Nanobody changes at the surface of flagellar protein FliT

The target is flagellar protein FliT, from a bioreactor metagenome: MKVEEIERLRYFLQEFREKTIEIINLLENEEYDKMDEALSEREEIINSIREINTENDIFKGLCVNLKIIPLEQKLNSMLNLKKVEIQQELNKINNKTSANKNYNKAFSVDSLYLSKKV

The starting nanobody, numbered sequentially along its chain, is: QVQLVESGGGSVQAGGSLRLSCAASGKTSKIKAMGWFRQAPGKEREGVAALILGAGLTYYADSVKGRFTVSLDNAKNTVYLQMNSLKPEDTALYYCAAATRASDRVLTASTYDYWGQGTQVTVSA

Predicted starting complex, target first:
């Protein structure tokens, strides 16, 4: 087990956390035009994490220390709320009164699972 | 938004040493990594050495490990490349580059957003 690889993993998990907070702020401020670049940068960080060869216990410990899972849950909840809000506005424009949302397309939880599959 | 100026190139005989400098100016607070690349005539540009600024992590191409050292002077926003035990194969135009996104692929040119003009290093047999 190499200390250098643990420090690399810690650094990129910290960057992942910071980028996720940035995306949450973009959503709260409705700055949707900045979302594509922020999501692309976050995906690059995920790819960097996948390339770091560490033991699963070390990875889990760092994720707990950095509170990665609660932050992902917050982002996923906000994305779901924004999808519902947008659908309701579209329904008003089209005079539709019902909306049925499929939540399974949330990509924030999928990003964390993809990191774990490496 | 970010300007990079290289210096320290020149001619040396094999076995000699050179120290390259890259001074960054402009919106330097956004820089996540700085790297050195080189391009010999008729060859593709290749990554040589790089540093992730926030963690002090260094990366080297296999061909330069043990001979080259990348370092940072935070106070001057300047990255150095100390090149020891130089070989004729090290002859190239050396470029400094800066990235504003976090990535582990710091020896890959597509990672970098800003580039210097380059400084020539020539190593005679």
């Amino acid at each position: 087990m190499k200390v250098e690889e643990i420090e690399r993993l810690r650094y990129f998990l910290q960057e992942f956390r910071e980028k996720t907070i940035e995306i949450i702020n973009l959503l709260e401020n409705e700055e949707y035009d900045k979302m594509d670049e922020a999501l692309s940068e976050r995906e690059e960080i995920i790819n960097s994490i996948r390339e770091i060869n560490t033991e699963n216990d070390i990875f889990k410990g760092l994720c707990v220390n950095l509170k990665i899972i609660p932050l992902e849950q917050k982002l996923n909840s906000m994305l779901n709320l924004k999808k519902v809000e947008i659908q309701q506005e579209l329904n008003k424009i089209n005079n539709k009164t019902s909306a049925n949302k499929n939540y399974n397309k949330a990509f924030s939880v999928d990003s964390l699972y993809l990191s774990k599959k490496v | 938004q970010v300007q990079l100026v290289e210096s320290g190139g020149g001619s040396v005989q094999a076995g000699g040493s050179l120290r390259l400098s890259c001074a960054a100016s402009g919106k330097t607070s956004k820089i996540k990594a700085m790297g050195w690349f080189r391009q010999a005539p008729g060859k593709e540009r290749e990554g040589v050495a790089a540093l992730i600024l926030g963690a002090g992590l260094t990366y080297y191409a296999d061909s330069v490990k043990g001979r080259f050292t990348v370092s940072l002077d935070n106070a001057k926003n300047t990255v150095y490349l100390q090149m020891n035990s130089l070989k004729p194969e090290d002859t190239a135009l050396y470029y400094c580059a800066a990235a504003t996104r976090a990535s582990d692929r710091v020896l890959t040119a597509s990672t970098y957003d800003y580039w210097g003009q380059g400084t020539q290093v020539t190593v005679s047999a």

Every structure and binding effect described here is computed rather than measured.

Step 1 makes I52M and A102R in the starting nanobody, the initial template. Ile52 in CDR2 rests on FliT's Tyr11 and Phe12, and Ala102 in CDR3 on its Phe12, Glu15 and Ile45. The result is a large predicted loss, with no reliable binding pose. Arginine may be too bulky for the alanine's space, though either change could be responsible.

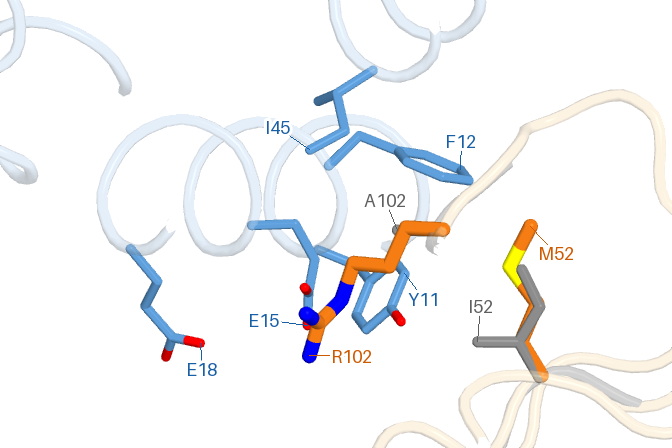
I52M and A102R are overlaid on the template's pose, with old side chains gray, new ones orange and target residues, including Tyr11, Phe12 and Glu15, blue. Throughout, dashed lines are the polar contacts of just the one model drawn; the text follows the consensus of the predictions, so the two can differ.

Step 2 changes CDR3 with S103M and D104E. Ser103 hydrogen-bonds to target Glu44. Asp104 forms a salt bridge with FliT's Arg8, touches its Phe12 and Ser48, and sits near its similarly charged Glu51. The pair is predicted to be very harmful. No dependable complex emerges, perhaps because methionine lacks serine's hydroxyl or the longer acid fits poorly.

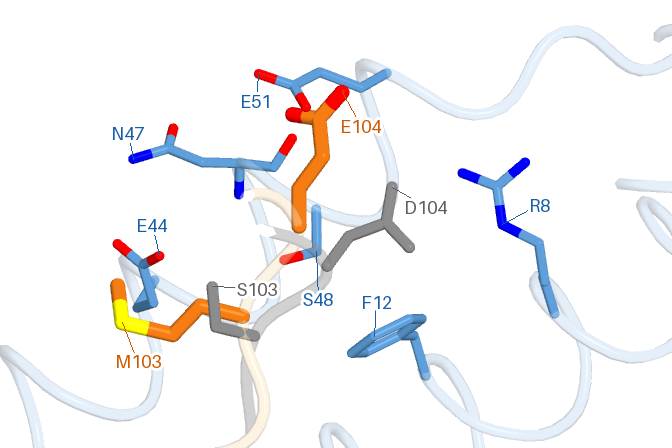
S103M and D104E are overlaid on the template's pose beside target Arg8, Glu44 and Ser48.

Step 3 pairs S103Y with D104E, again replacing the partners of target Glu44 and Arg8. This variant is predicted to bind much more weakly, and its placement is uncertain. Tyrosine offers a hydroxyl, but probably too far from the backbone to mimic serine, and the shared D104E could also explain both results.

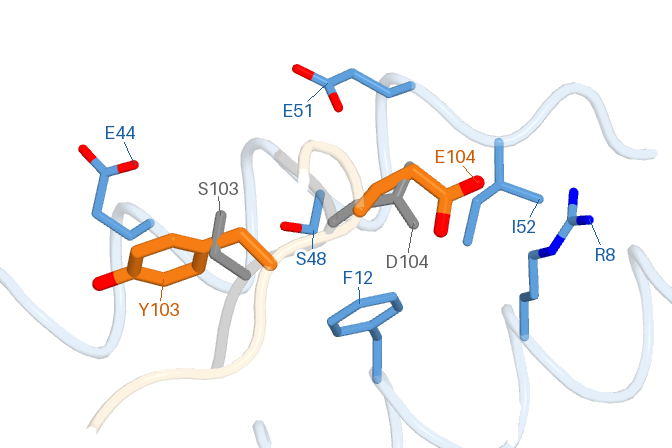
S103Y and D104E appear with target Arg8, Glu44 and Glu51.

Step 4 combines Y59Q and S103L. Tyr59 in CDR2 only grazes target Arg8 and Phe12, while Ser103 lies against target Glu44. The changes are predicted to be highly damaging, leaving no trustworthy contacts to inspect. Putting nonpolar leucine against a carboxylate is one plausible cost.

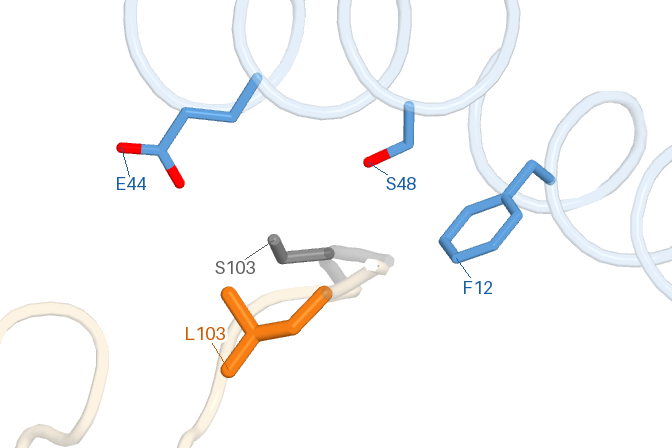
S103L is shown with target Phe12, Glu44 and Ser48.

Step 5 introduces A102P and D104Y at two positions touching target Phe12. A large predicted loss follows, and the pose is unresolved. Proline may constrain CDR3 unfavorably, while tyrosine replaces the partner of target Arg8 with a broad ring.

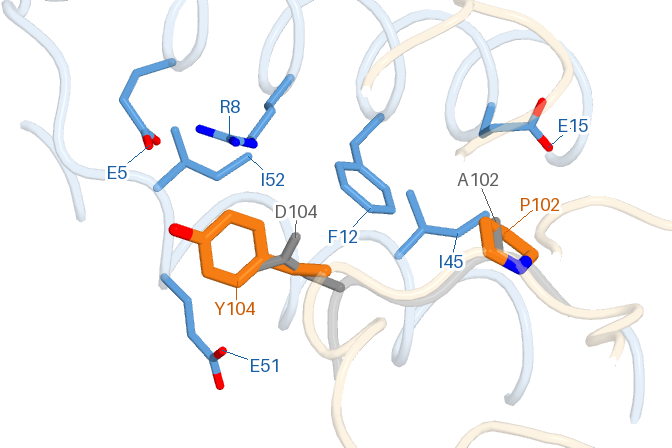
A102P and D104Y appear among target Arg8, Phe12, Glu15 and Ile45.

Step 6 makes K32M and A102R. Lys32 in CDR1 forms a salt bridge with target Glu15, which Ala102 also touches. The combination is predicted to be strongly deleterious. Without a credible pose, the lost charge pair and crowding at position 102 both remain possible causes.

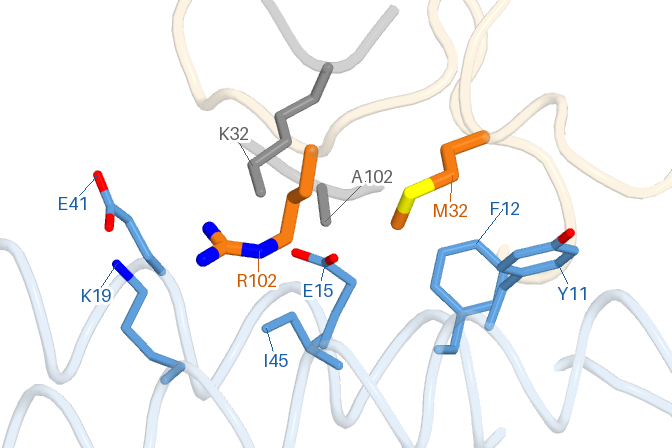
K32M and A102R are drawn with target Phe12, Glu15 and Ile45.

Step 7 tries R101T and S103V in CDR3, where the old side chains lie against target Glu41 and Glu44, respectively. It is predicted to be very harmful, and the nanobody cannot be placed reliably. Removing a positive charge and serine's hydroxyl probably suits this acidic patch poorly.

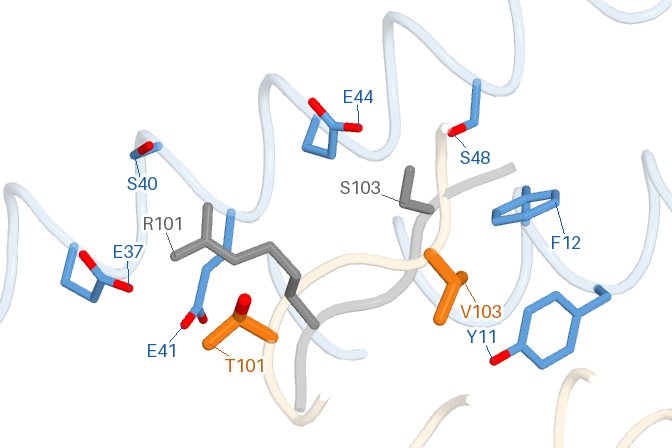
R101T and S103V are overlaid on the template's pose near target Glu37, Glu41 and Glu44.

Step 8 applies Y59R and A102G. Tyr59 brushes target Arg8, and Ala102 nestles against target Phe12 and Ile45. The variant is predicted to bind far more weakly, with no clear pose. The new arginine might repel FliT's Arg8, while glycine gives up a packing methyl group and may loosen the loop.

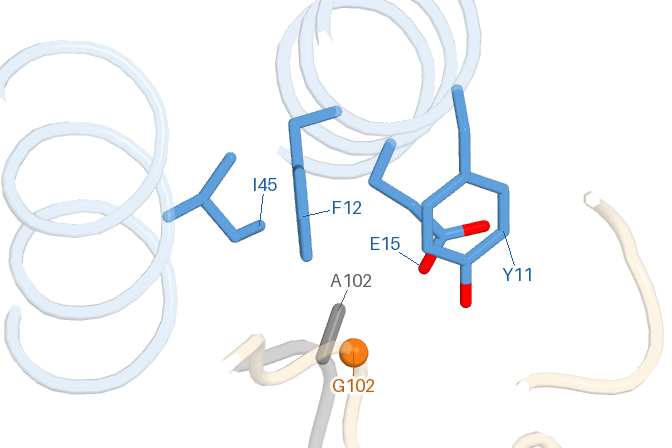
A102G is shown with target Tyr11, Phe12, Glu15 and Ile45.

Step 9 brings in L57P and S103G. Leu57 in CDR2 leans on target Arg8, and Ser103 on target Glu44. This is a large predicted loss, and the new contacts are uncertain. Both changes alter backbone flexibility, so distorted loops are a possible explanation.

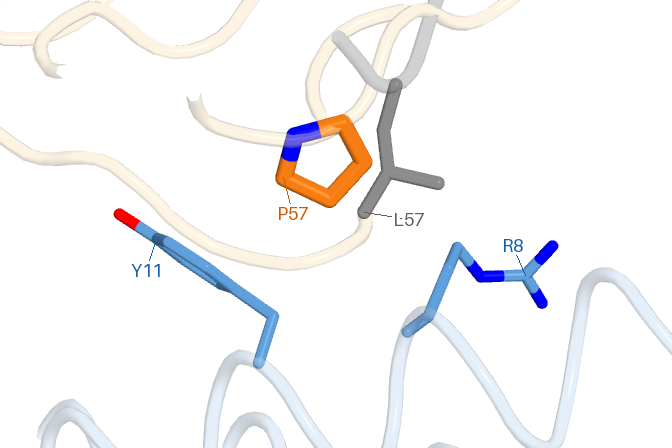
L57P appears beside target Arg8 and Tyr11.

Step 10 makes Y59P and R101F, at Tyr59's light contact with target Arg8 and Phe12 and Arg101's contact with target Glu41. The pair is predicted to be severely damaging and yields no convincing complex. Proline may disturb the backbone, and phenylalanine offers no charge to complement the glutamate.

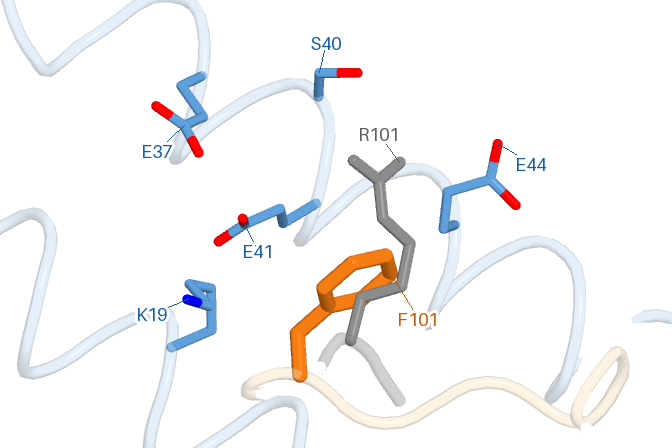
R101F is drawn with target Glu37, Ser40, Glu41 and Glu44.

Step 11 introduces L57I and D104K, replacing two residues that contact target Arg8. It is predicted to be harmful, though less so than the preceding steps. Ile57 keeps its contact. Lys104 loses the salt bridge but lies along target Phe12, Ser48 and Ile52, retaining a backbone hydrogen bond to that serine. Its positive charge may be unwelcome near FliT's Arg8.

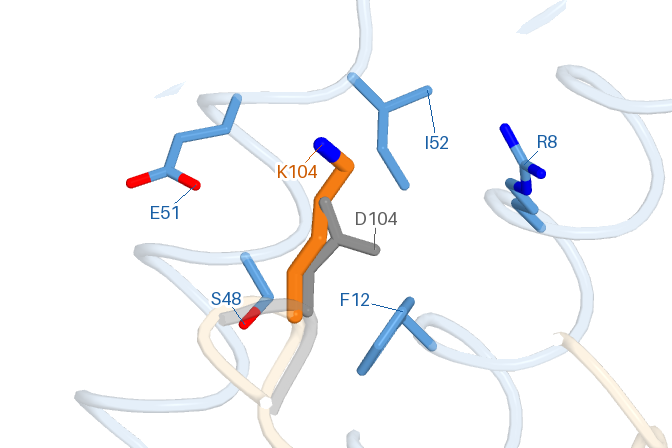
D104K appears with target Arg8, Phe12, Ser48 and Ile52.

Step 12 uses L57Y and R101Y, where Leu57 meets target Arg8 and Arg101 meets target Glu41. The outcome is a large predicted loss, without a dependable pose. The rings may fit poorly, or the acidic patch may need arginine's charge. The starting nanobody remains the template.

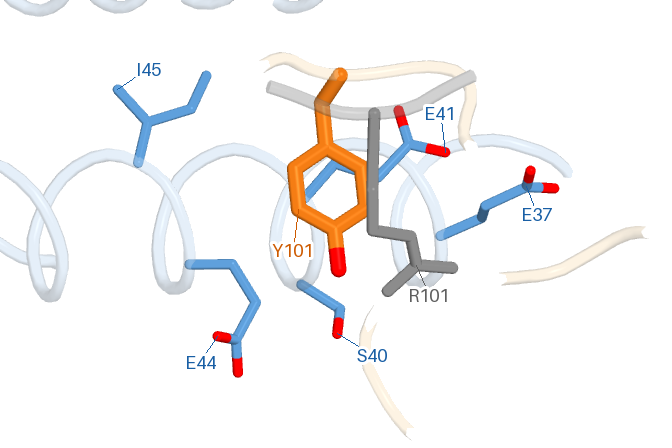
R101Y is shown near target Glu37, Glu41 and Glu44.

Step 13 combines G54K and L57I in CDR2. Gly54 scarcely reaches target Tyr11, and Leu57 rests on target Arg8. The pair is predicted to be beneficial and enters the template. Lys54 now packs against FliT's Tyr11 and forms a salt bridge with its Glu18, while Ile57 preserves leucine's contact. Lysine seems the likelier contributor, offering a hydrocarbon stem to the ring and a charged tip to the acid, but neither change is tested alone.

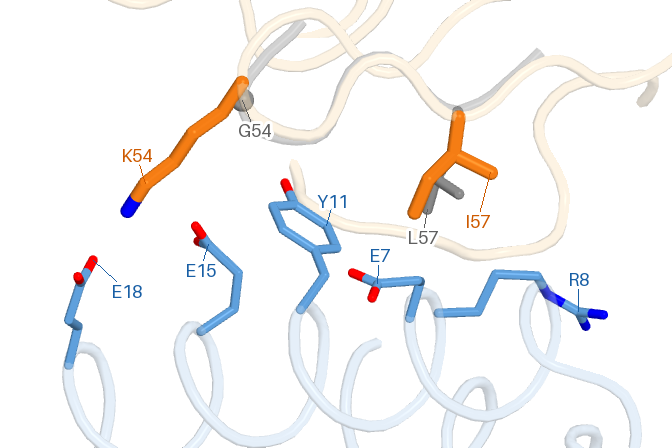
G54K and L57I appear with target Arg8, Tyr11, Glu15 and Glu18.

Step 14 makes I52V and A102P. Both old residues touch target Phe12, and Ile52 also covers target Tyr11. The changes are predicted to be strongly deleterious relative to the new template, leaving the pose in doubt. Shorter valine may cover the rings less well, and proline may again strain CDR3.

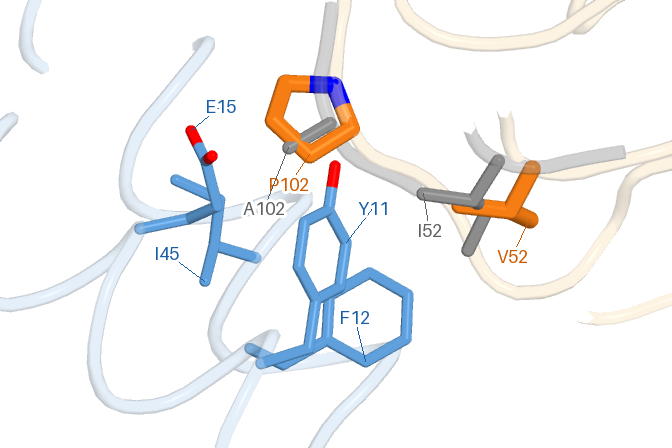
I52V and A102P are drawn with target Tyr11, Phe12, Glu15 and Ile45.

Step 15 tries D104I and T111I in CDR3. Asp104 still pairs with target Arg8, whereas Thr111 has no lasting contact with FliT. The variant is predicted to bind more tightly and becomes the template. Ile104 packs against target Phe12, Ser48, Glu51 and Ile52 and keeps the backbone hydrogen bond to the serine. Nonpolar packing seems to outweigh the lost salt bridge, without the charge lysine brings in step 11. Ile111 makes no steady contact, although it could act indirectly.

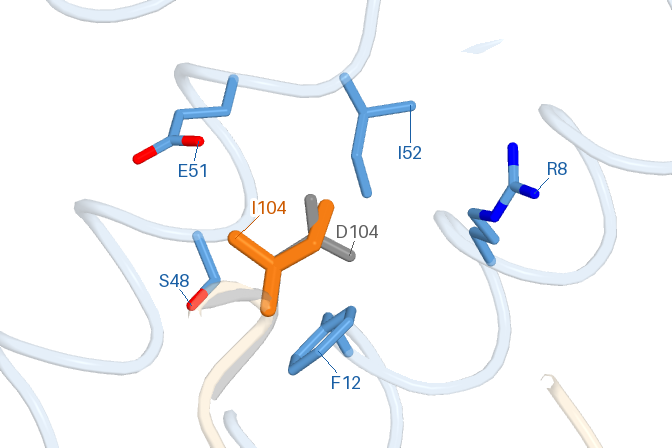
D104I is shown among target Arg8, Phe12, Ser48, Glu51 and Ile52.

Step 16 applies I104D and D113N. Ile104 occupies the patch around target Phe12 and Ile52, while Asp113 in CDR3 has no regular partner on FliT. The result is a large predicted loss, with no reliable pose. Giving up isoleucine's packing probably matters, but earlier templates are modelled in place with Asp104, so D113N may also unsettle the loop.

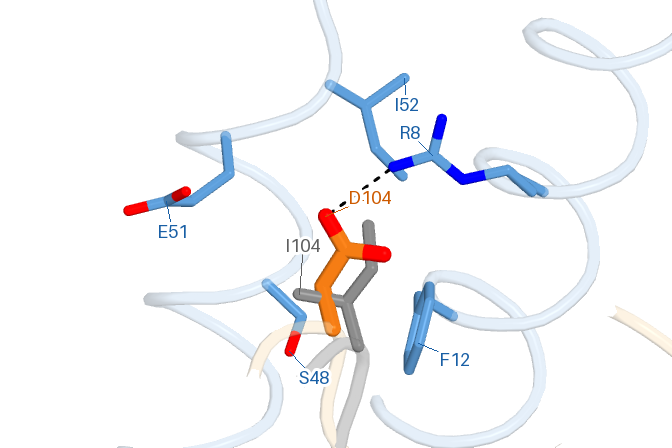
I104D appears with target Arg8, Phe12, Glu51 and Ile52.

Step 17 introduces L53P in CDR2 and A99Y in CDR3, where neither old residue consistently touches FliT. The pair is predicted to be advantageous and is kept. Tyr99 lies against target Glu44 and hydrogen-bonds to it, while Pro53 gains no stable contact. Elsewhere, Ile57 reaches target Tyr11, Thr58 makes a backbone hydrogen bond to target Arg8, and Arg101 forms a salt bridge with target Glu37. Ser103 loses its hydrogen bond to target Glu44, and Lys32 its packing against target Glu15, though that salt bridge survives. Tyrosine appears to take over serine's bond as the loops resettle, a shift either change could drive.

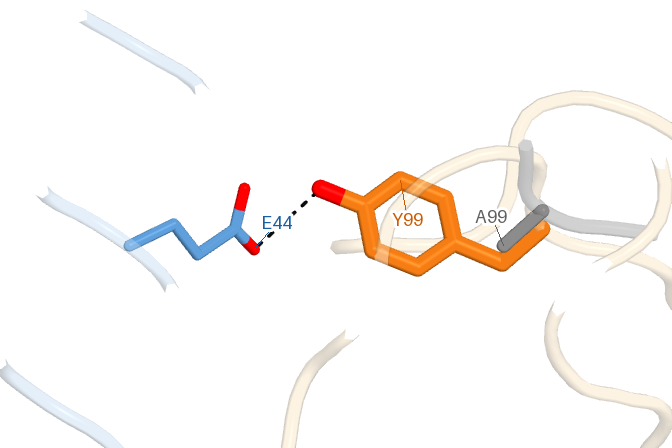
A99Y is drawn beside target Glu44.

The best design carries L53P, G54K, L57I, A99Y, D104I and T111I, a large predicted gain over the start with a confidently modelled interface: QVQLVESGGGSVQAGGSLRLSCAASGKTSKIKAMGWFRQAPGKEREGVAALIPKAGITYYADSVKGRFTVSLDNAKNTVYLQMNSLKPEDTALYYCAAYTRASIRVLTASIYDYWGQGTQVTVSA

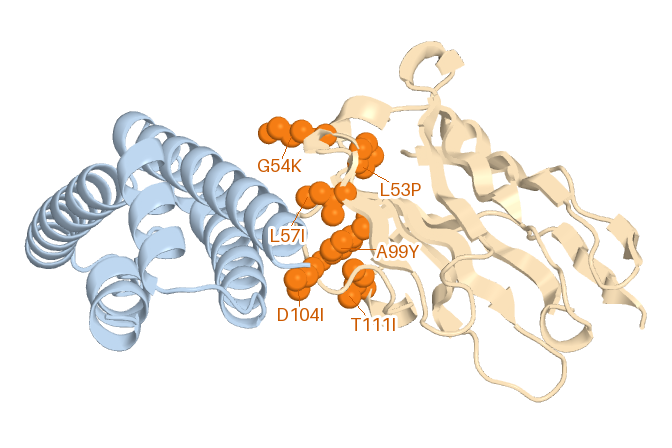
The whole final complex shows FliT in pale blue and the nanobody in pale orange, with side chains that differ from the start as orange spheres.

The predictions favor a binder that covers FliT's Tyr11 and Phe12 with nonpolar side chains and meets the surrounding glutamates with positive charges and hydrogen-bond donors. The binder's Ile52, Ala55, Ile57 and small Ala102 supply that cover, and Ile104 extends it toward target Ile52. Binder residues 57 to 59 hold target Arg8 through packing and a backbone hydrogen bond.

Around this center, Lys32 pairs with target Glu15, Lys54 with target Glu15 and Glu18, Arg101 with target Glu37, Glu41 and Glu44, and Arg105 with target Glu51. Tyr99 supplies a hydroxyl to target Glu44, with the small Ser103 alongside.

The predictions disfavor variants that replace Ile52, Tyr59, Ala102 or Ser103, remove the charge of Lys32 or Arg101, or put glutamate or lysine at binder position 104. Because every change comes paired with another, these warnings apply most firmly to the combinations tried.